# A nanobody against an Elysia thioredoxin domain

The starting design is a nanobody that holds its target, a thioredoxin domain-containing protein from Elysia, almost entirely through CDR3. All structures and binding outcomes here come from computation, not measurement.

Target sequence: MPGYVLAALAPWLKSLAALSTATLHRGWGENIEWHSFNDAMKKAASENKHIMVIIHVMTCPACISNKYWFSRSKAIAELSQHFVMVNAQPSEIPRVIKELAPDGHYVPRILFMTPNGRVLRGVGTGHPEYNYVYMDEHQLVRNMKNLATRGAR

Starting nanobody: QVQLVESGGGLVQPGGSLRLSCAASGFTISTYDMGWYRQAPGKQRELVARFLSSGSTDYADSVKGRFTISGDNAKNTVYLQMNSLKPEDTAVYYCNAMRTLDFLGGIEIDYWGQGTQVTVSS

This is the structural model for those sequences.
Amino acid sequence: MPGYVLAALAPWLKSLAALSTATLHRGWGENIEWHSFNDAMKKAASENKHIMVIIHVMTCPACISNKYWFSRSKAIAELSQHFVMVNAQPSEIPRVIKELAPDGHYVPRILFMTPNGRVLRGVGTGHPEYNYVYMDEHQLVRNMKNLATRGAR
Amino acid sequence: QVQLVESGGGLVQPGGSLRLSCAASGFTISTYDMGWYRQAPGKQRELVARFLSSGSTDYADSVKGRFTISGDNAKNTVYLQMNSLKPEDTAVYYCNAMRTLDFLGGIEIDYWGQGTQVTVSS
Repeated sequence: MPGYVLAALAPWLKSLAALSTATLHRGWGENIEWHSFNDAMKKAASENKHIMVIIHVMTCPACISNKYWFSRSKAIAELSQHFVMVNAQPSEIPRVIKELAPDGHYVPRILFMTPNGRVLRGVGTGHPEYNYVYMDEHQLVRNMKNLATRGAR
Repeated sequence: QVQLVESGGGLVQPGGSLRLSCAASGFTISTYDMGWYRQAPGKQRELVARFLSSGSTDYADSVKGRFTISGDNAKNTVYLQMNSLKPEDTAVYYCNAMRTLDFLGGIEIDYWGQGTQVTVSS
């Protein structure tokens, strides 16, 4: 009896510990490796990867809707391996945020950056005023696939 | 062009008072939720006071009874009256404007000022 109880506790305790150390996901997907903005900039440069930055506010209705389909997409989770993934609130982004607001200061915004930190302004939805708001995974997955196959510069 | 410009910060003794101003341009403050946030070195930015477009106000517990947020629609300006200042109130104070739009799933417009330093020391 003691051996079974100890073994059962150990596996689920490790699962809970792993879940608690992944607090940076903020509901955007537990299967994705999330980084702070500053750590992502260093990692992207060293690994020559594009960065995906999700700028959001936890209470924003469109952000909550985005979390719903984003976190449930297996395609996004698989494609995320080709990127350095970031989700951040506006206050967590350094003062150079102007490059991350190419068409305005709205949330959510999903932006892509080169490994050197250049924002890819042309990668969005094509909306004339809110180019970086996605309504579902279709166009986001397409944009991620295109960047994953182009290689980082 | 939207701008939020904070002013009125400075050095003050404990127990003193300051009045911060946030002048808005490019939008009308009455349709936005206006707020003051502060950030001390090495700490996260925290809410101080909000003036909702509904007319309601909200305050952090640490400033209740000492700070008052108010708006002047004619001047398109929001104020933070800070009384009974303490060394713990030392921070950069930021003005924020926020509005939820009723399309694209309810996106939020979120503007920030550059901040004004408040230092409370003897």

Numbering runs sequentially along each chain rather than following an antibody scheme. The binder's Glu108 and Asp110 pair their backbones with a target strand at Val107 and His105, while its Gly105 and Gly106 hydrogen-bond to the backbone of the target's Ala62. The binder's Phe103, Leu104 and Ile107 cover a largely hydrophobic loop patch formed by His127, Tyr130, Val133 and Met135. From the framework, Arg45 rests on the target's Ser91.

Each variant is built on, and compared with, the best design so far, the incumbent.

## The paired strand and its flanks

The first variant combines T100D and D110G, and the prediction is a setback. In the incumbent, Thr100 lies against the target's Pro61 and Asp110 pairs with its His105. The variant has no reliable pose to inspect. A charge beside proline or a flexible glycine in the paired strand could each be costly.

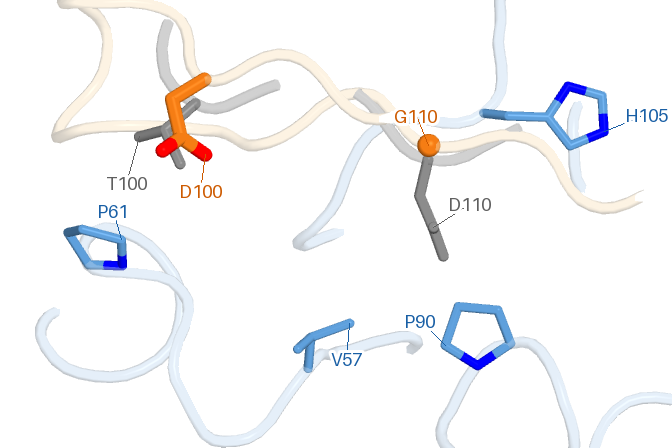
T100D and D110G near the target's Val57, Pro61, Pro90 and His105, with old side chains gray, new ones orange and target residues blue. Throughout, dashed lines are the polar contacts of just the one model drawn; the discussion ignores those that don't recur across predictions.

Following G105K and E108I, the nanobody is predicted to bind much more weakly. Gly105 normally bonds to the target's Ala62, and Glu108 lies on its Cys60 and Val107. The model cannot place this variant with confidence, and the two substitutions cannot be judged separately.

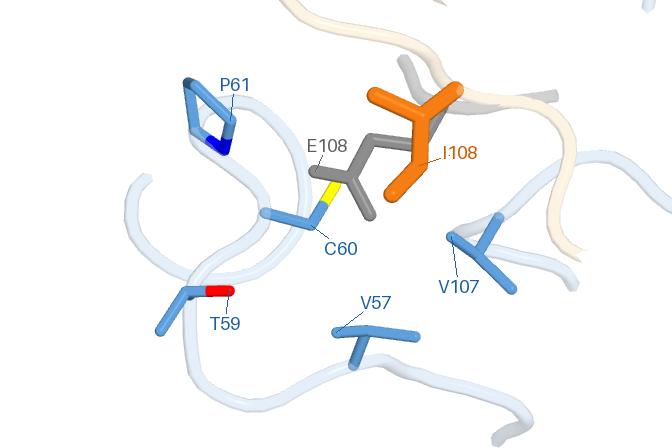
E108I beside the target's Val57, Thr59, Cys60, Pro61 and Val107.

## The hydrophobic patch and the CDR3 turn

The sequence containing L104I is expected to bind far more loosely. Leu104 reaches the target's His127, Tyr130 and Met135, whereas its isomer yields no dependable complex. Isoleucine is similarly hydrophobic but branches nearer the backbone, so shape probably matters here.

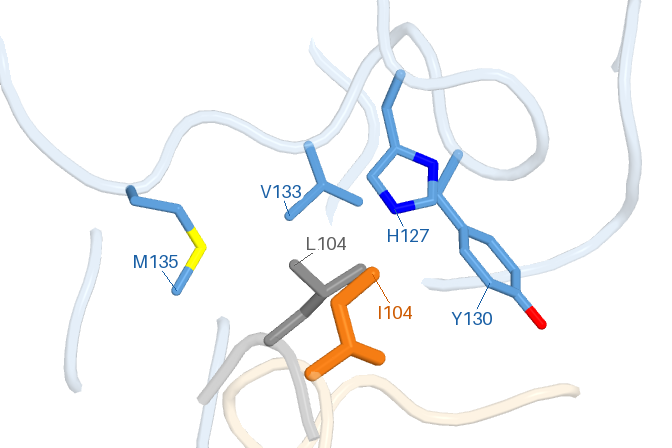
L104I against the target's His127, Tyr130, Val133 and Met135.

Next come F103V and I109L, probably tighter than the incumbent in the model. Val103 only grazes the target's Tyr130, on which phenylalanine rested, and Leu109, like the isoleucine, makes little contact. Elsewhere, Leu104 gains the target's Val133, and Glu108 trades packing on Val107 for Pro61. The loop may settle better, though neither substitution can be credited alone. Both are carried forward.

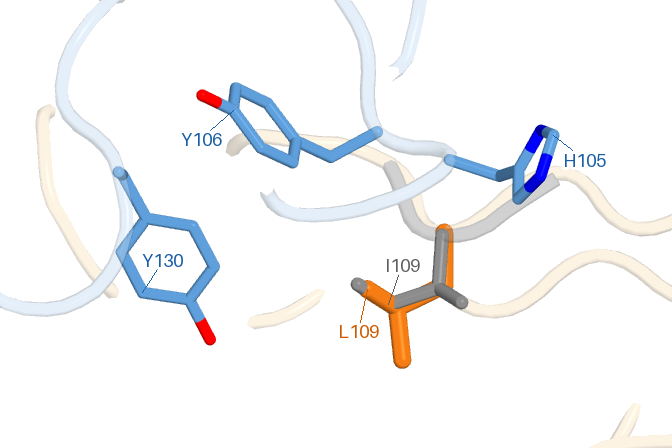
I109L near the target's His105, Tyr106 and Tyr130.

With L104A and Y111F, predicted binding is severely impaired. Phe111 lies on the target's His105 just as tyrosine did, but Ala104 keeps only Val133, giving up His127, Tyr130 and Met135. Val103 moves onto Tyr130, while the Gly105 bond to Ala62 and the Arg45 contact with Ser91 disappear. Uncovering the patch is the likelier cause.

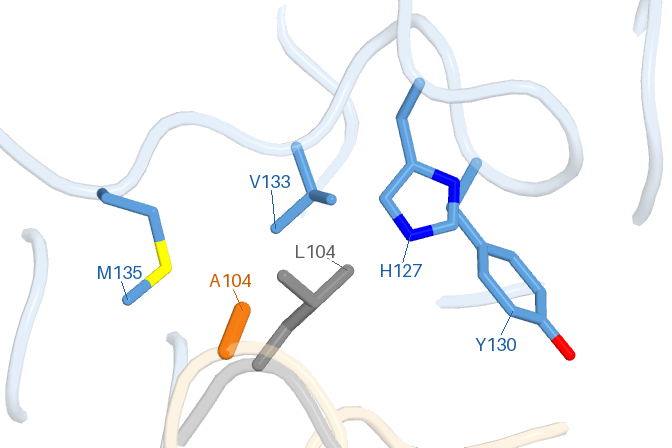
L104A facing the target's His127, Tyr130, Val133 and Met135.

In the variant with L104I and G106I, modelled recognition is far poorer than in the incumbent. Leu104 covered the patch and Gly106 bonded to the target's Ala62, but now no credible pose emerges. L104I was already damaging alone, so this says little about position 106.

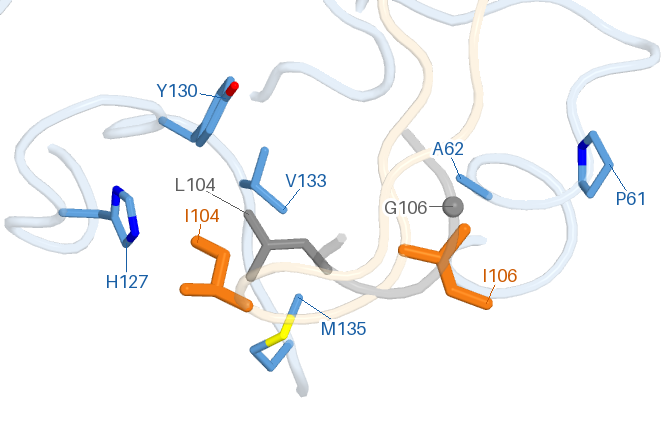
L104I and G106I with the target's Pro61, Ala62, His127, Tyr130, Val133 and Met135.

For G105A, the computed result is a large setback. Glycine's backbone bond to the target's Ala62 gives way to an uncertain pose. The turn may favor glycine's flexibility in this particular incumbent, but the contacts do not establish that.

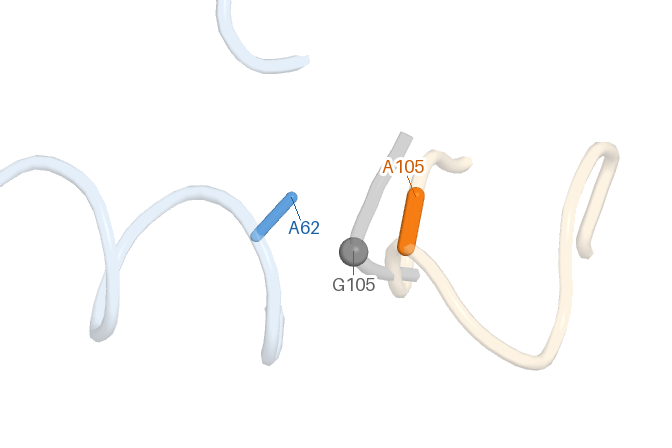
G105A beside the target's Ala62.

## The strand and the surface around Arg95

Following Y111D, the nanobody is predicted to bind more strongly. Tyrosine lay on the target's His105, whereas aspartate forms a salt bridge with its Arg95, and the whole binder shifts. The binder's Tyr32 now hydrogen-bonds to Tyr130, Arg99 pairs with Glu129, and Leu101 meets Met135. Its Arg45, Thr100 and Leu104 leave Ser91, Pro61 and His127, respectively. Charge pairing plausibly helps, although the gain may owe as much to the new orientation. Y111D is kept.

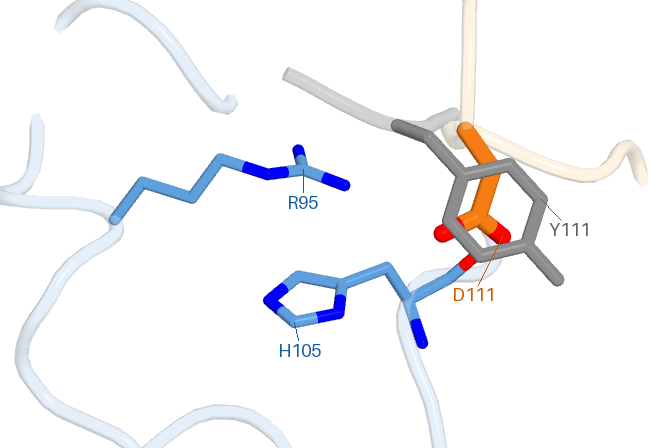
Y111D with the target's Arg95 and His105.

The sequence containing E108V and D110Y is expected to bind more tightly. Both positions keep their backbone pairing. Val108 retains the target's Cys60 and adds packing on Val107, nonpolar neighbors that should suit it better than they suit glutamate. Tyr110 gives up aspartate's bonds to the target's Arg95, but spreads across Pro90, His105, Tyr106 and Val107 and hydrogen-bonds to Arg109.

The pose shifts again, dropping the recent Tyr32, Arg99 and Leu101 contacts. Framework Tyr37 and Arg45 now meet the target's Ser91, and Gln44 meets Glu92. The two substitutions enter the incumbent together.

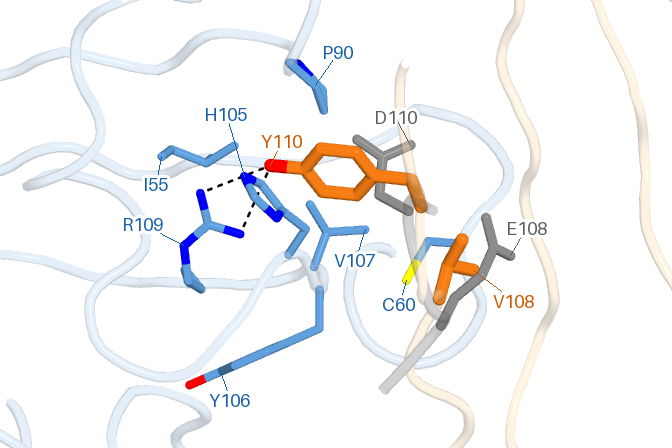
E108V and D110Y among the target's Ile55, Cys60, Pro90, His105, Tyr106, Val107 and Arg109.

## Around Ala62, Tyr130 and Met135

Pairing G106I with I107W gives a variant predicted to be much looser than the incumbent. Gly106 bonded to the target's Ala62, and Ile107 sat against its Tyr130 and Val133. With both enlarged, the model finds no convincing placement. Crowding is a reasonable guess, at either position.

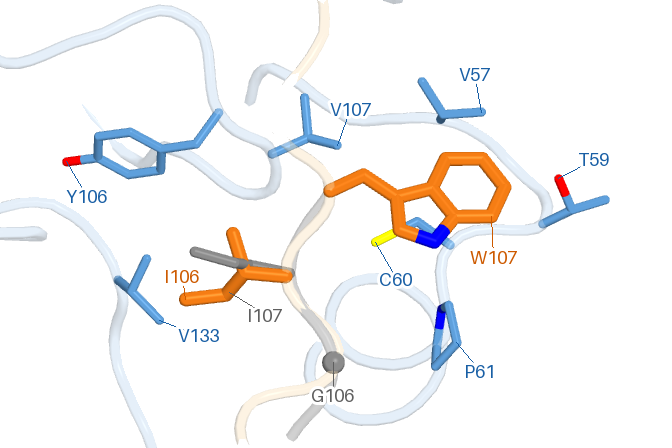
G106I and I107W near the target's Val57, Thr59, Cys60, Pro61, Tyr106, Val107 and Val133.

In terms of predicted binding, the G105F variant is essentially unchanged. Phenylalanine preserves the backbone bond to the target's Ala62 and adds contact with Met135. Since alanine fared so badly earlier, tolerance here may depend on the intervening substitutions or on the side chain's reach, and the contacts do not settle which. Glycine stays.

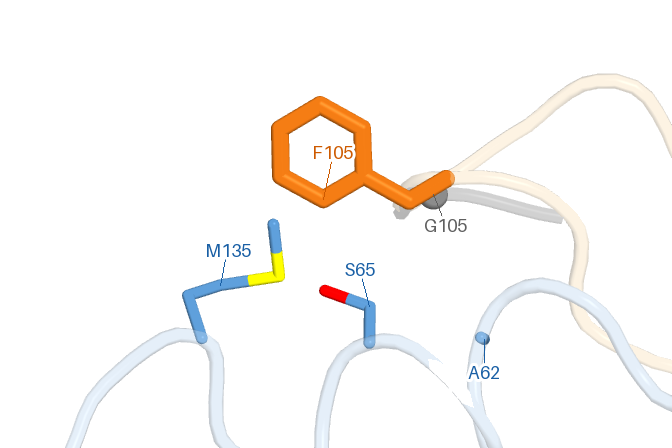
G105F with the target's Ala62, Ser65 and Met135.

In the variant with V103Y and G105N, modelled recognition about equals the incumbent's. Where valine skimmed the target's Tyr130, Tyr103 packs against it and His127, also hydrogen-bonding to the latter. Asn105 keeps the Ala62 bond and leans on Ala62 and Met135. The extra contacts bring no clear gain, and neither substitution is kept.

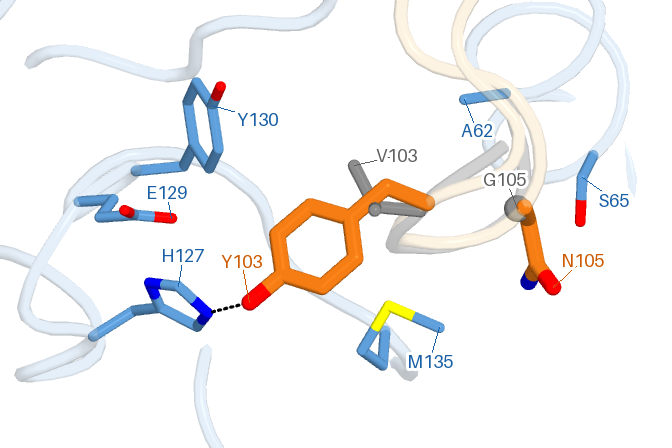
V103Y and G105N near the target's Ala62, Ser65, His127, Glu129, Tyr130 and Met135.

For I107F, the prediction is a major setback. The ring keeps the target's Tyr130 but exchanges Val133 for Tyr106. Meanwhile, the binder's Leu109 loses Tyr106 and its Trp112 loses Pro90. The larger, flatter side chain seems to unsettle neighboring packing that isoleucine allows.

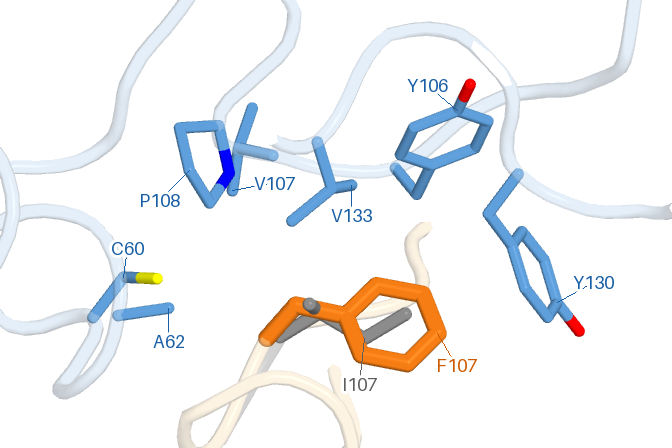
I107F among the target's Cys60, Ala62, Tyr106, Val107, Pro108, Tyr130 and Val133.

Following G105N alone, the nanobody is expected to bind about as strongly as before. Asparagine retains glycine's bond to the target's Ala62, touches Ala62 and Met135, and hydrogen-bonds to Ser65. That new bond may only repay the cost of shedding water. The incumbent stands.

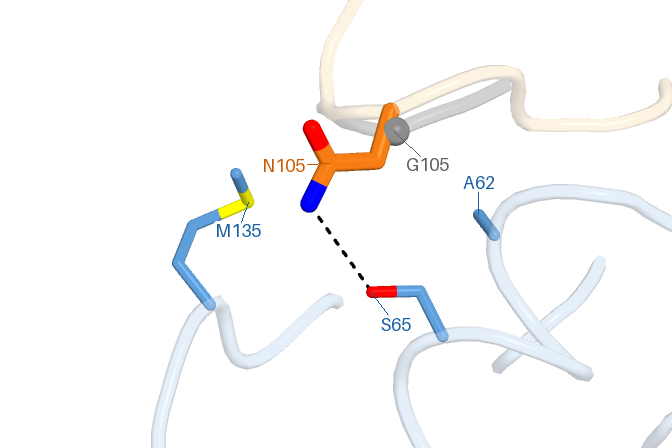
G105N with the target's Ala62, Ser65 and Met135.

## Along the strand and across the patch

The sequence containing V108L is predicted to bind with much the same tightness. Leucine keeps valine's packing on the target's Cys60 and Val107 and its backbone pairing, and also reaches Val57. There appears to be room for either aliphatic residue, and valine remains.

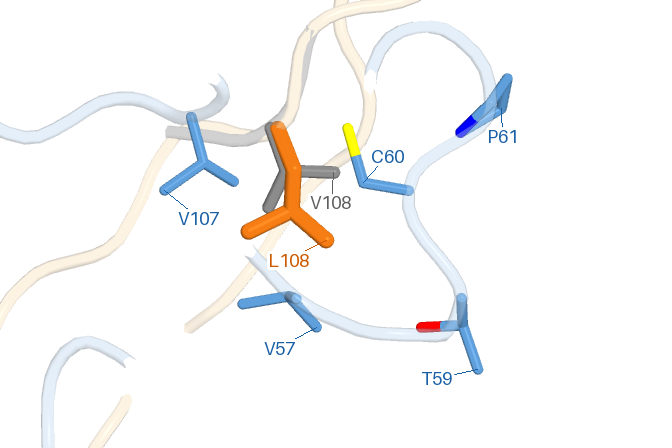
V108L beside the target's Val57, Thr59, Cys60, Pro61 and Val107.

L104F with G106I is probably far looser than the incumbent, according to the model. Leu104's hold on the patch and Gly106's bond to the target's Ala62 are replaced by no trustworthy pose. Every replacement at either position has scored poorly, so either could be responsible.

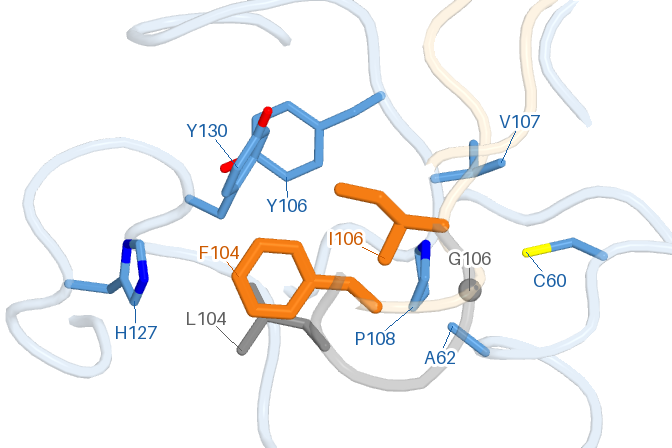
L104F and G106I near the target's Cys60, Ala62, Tyr106, Val107, Pro108, His127 and Tyr130.

With L101Y and Y110D, computed binding is heavily impaired. Position 101 hardly reaches the target's Tyr130 as either residue. Asp110 keeps Pro90 and the His105 backbone bond and picks up Val57, but loses tyrosine's packing on His105, Tyr106 and Val107 and its bond to Arg109. Asp111 moves onto His105, while the binder's Tyr37, Gln44 and Met98 lose Ser91, Glu92 and Val57. Removing the ring at 110 is the more plausible cause, though it is not isolated.

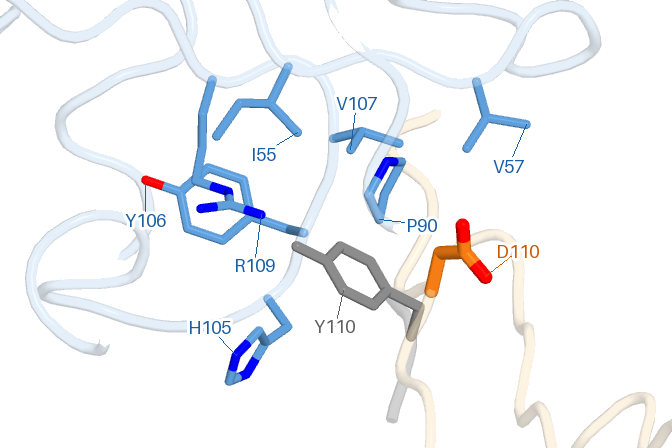
Y110D among the target's Ile55, Val57, Pro90, His105, Tyr106, Val107 and Arg109.

## What the target asks of a binder

The best design carries F103V, E108V, I109L, D110Y and Y111D. Its modelled interface is confident, and it is predicted to bind far better than the start.

Final nanobody: QVQLVESGGGLVQPGGSLRLSCAASGFTISTYDMGWYRQAPGKQRELVARFLSSGSTDYADSVKGRFTISGDNAKNTVYLQMNSLKPEDTAVYYCNAMRTLDVLGGIVLYDWGQGTQVTVSS

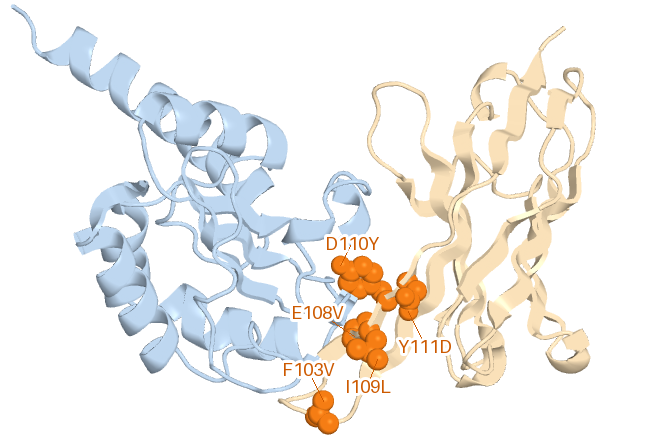
The final complex, with the target pale blue, the binder pale orange and side chains that differ from the start shown as orange spheres.

The predictions favor a CDR3 whose backbone pairs with the target's His105 and Val107 and bonds to Ala62. Along the strand, they favor valine or leucine at binder position 108, against Cys60 and Val107, and tyrosine at 110, spanning Pro90 to Arg109. Aspartate is preferred to tyrosine at 111, although its salt bridge is not among the final contacts. The framework adds support around the target's Pro90 to Arg95.

Over the target's Tyr130 and Val133 patch, the favored residues are leucine at 104 and isoleucine at 107. Even L104I or I107F alone carries a large predicted penalty, so avoid treating hydrophobic side chains as interchangeable there. Glycine is the cautious choice at 106, though isoleucine there was only tried alongside other substitutions. Position 105 accepts phenylalanine or asparagine in the final background, but their added contacts bring no predicted gain over glycine.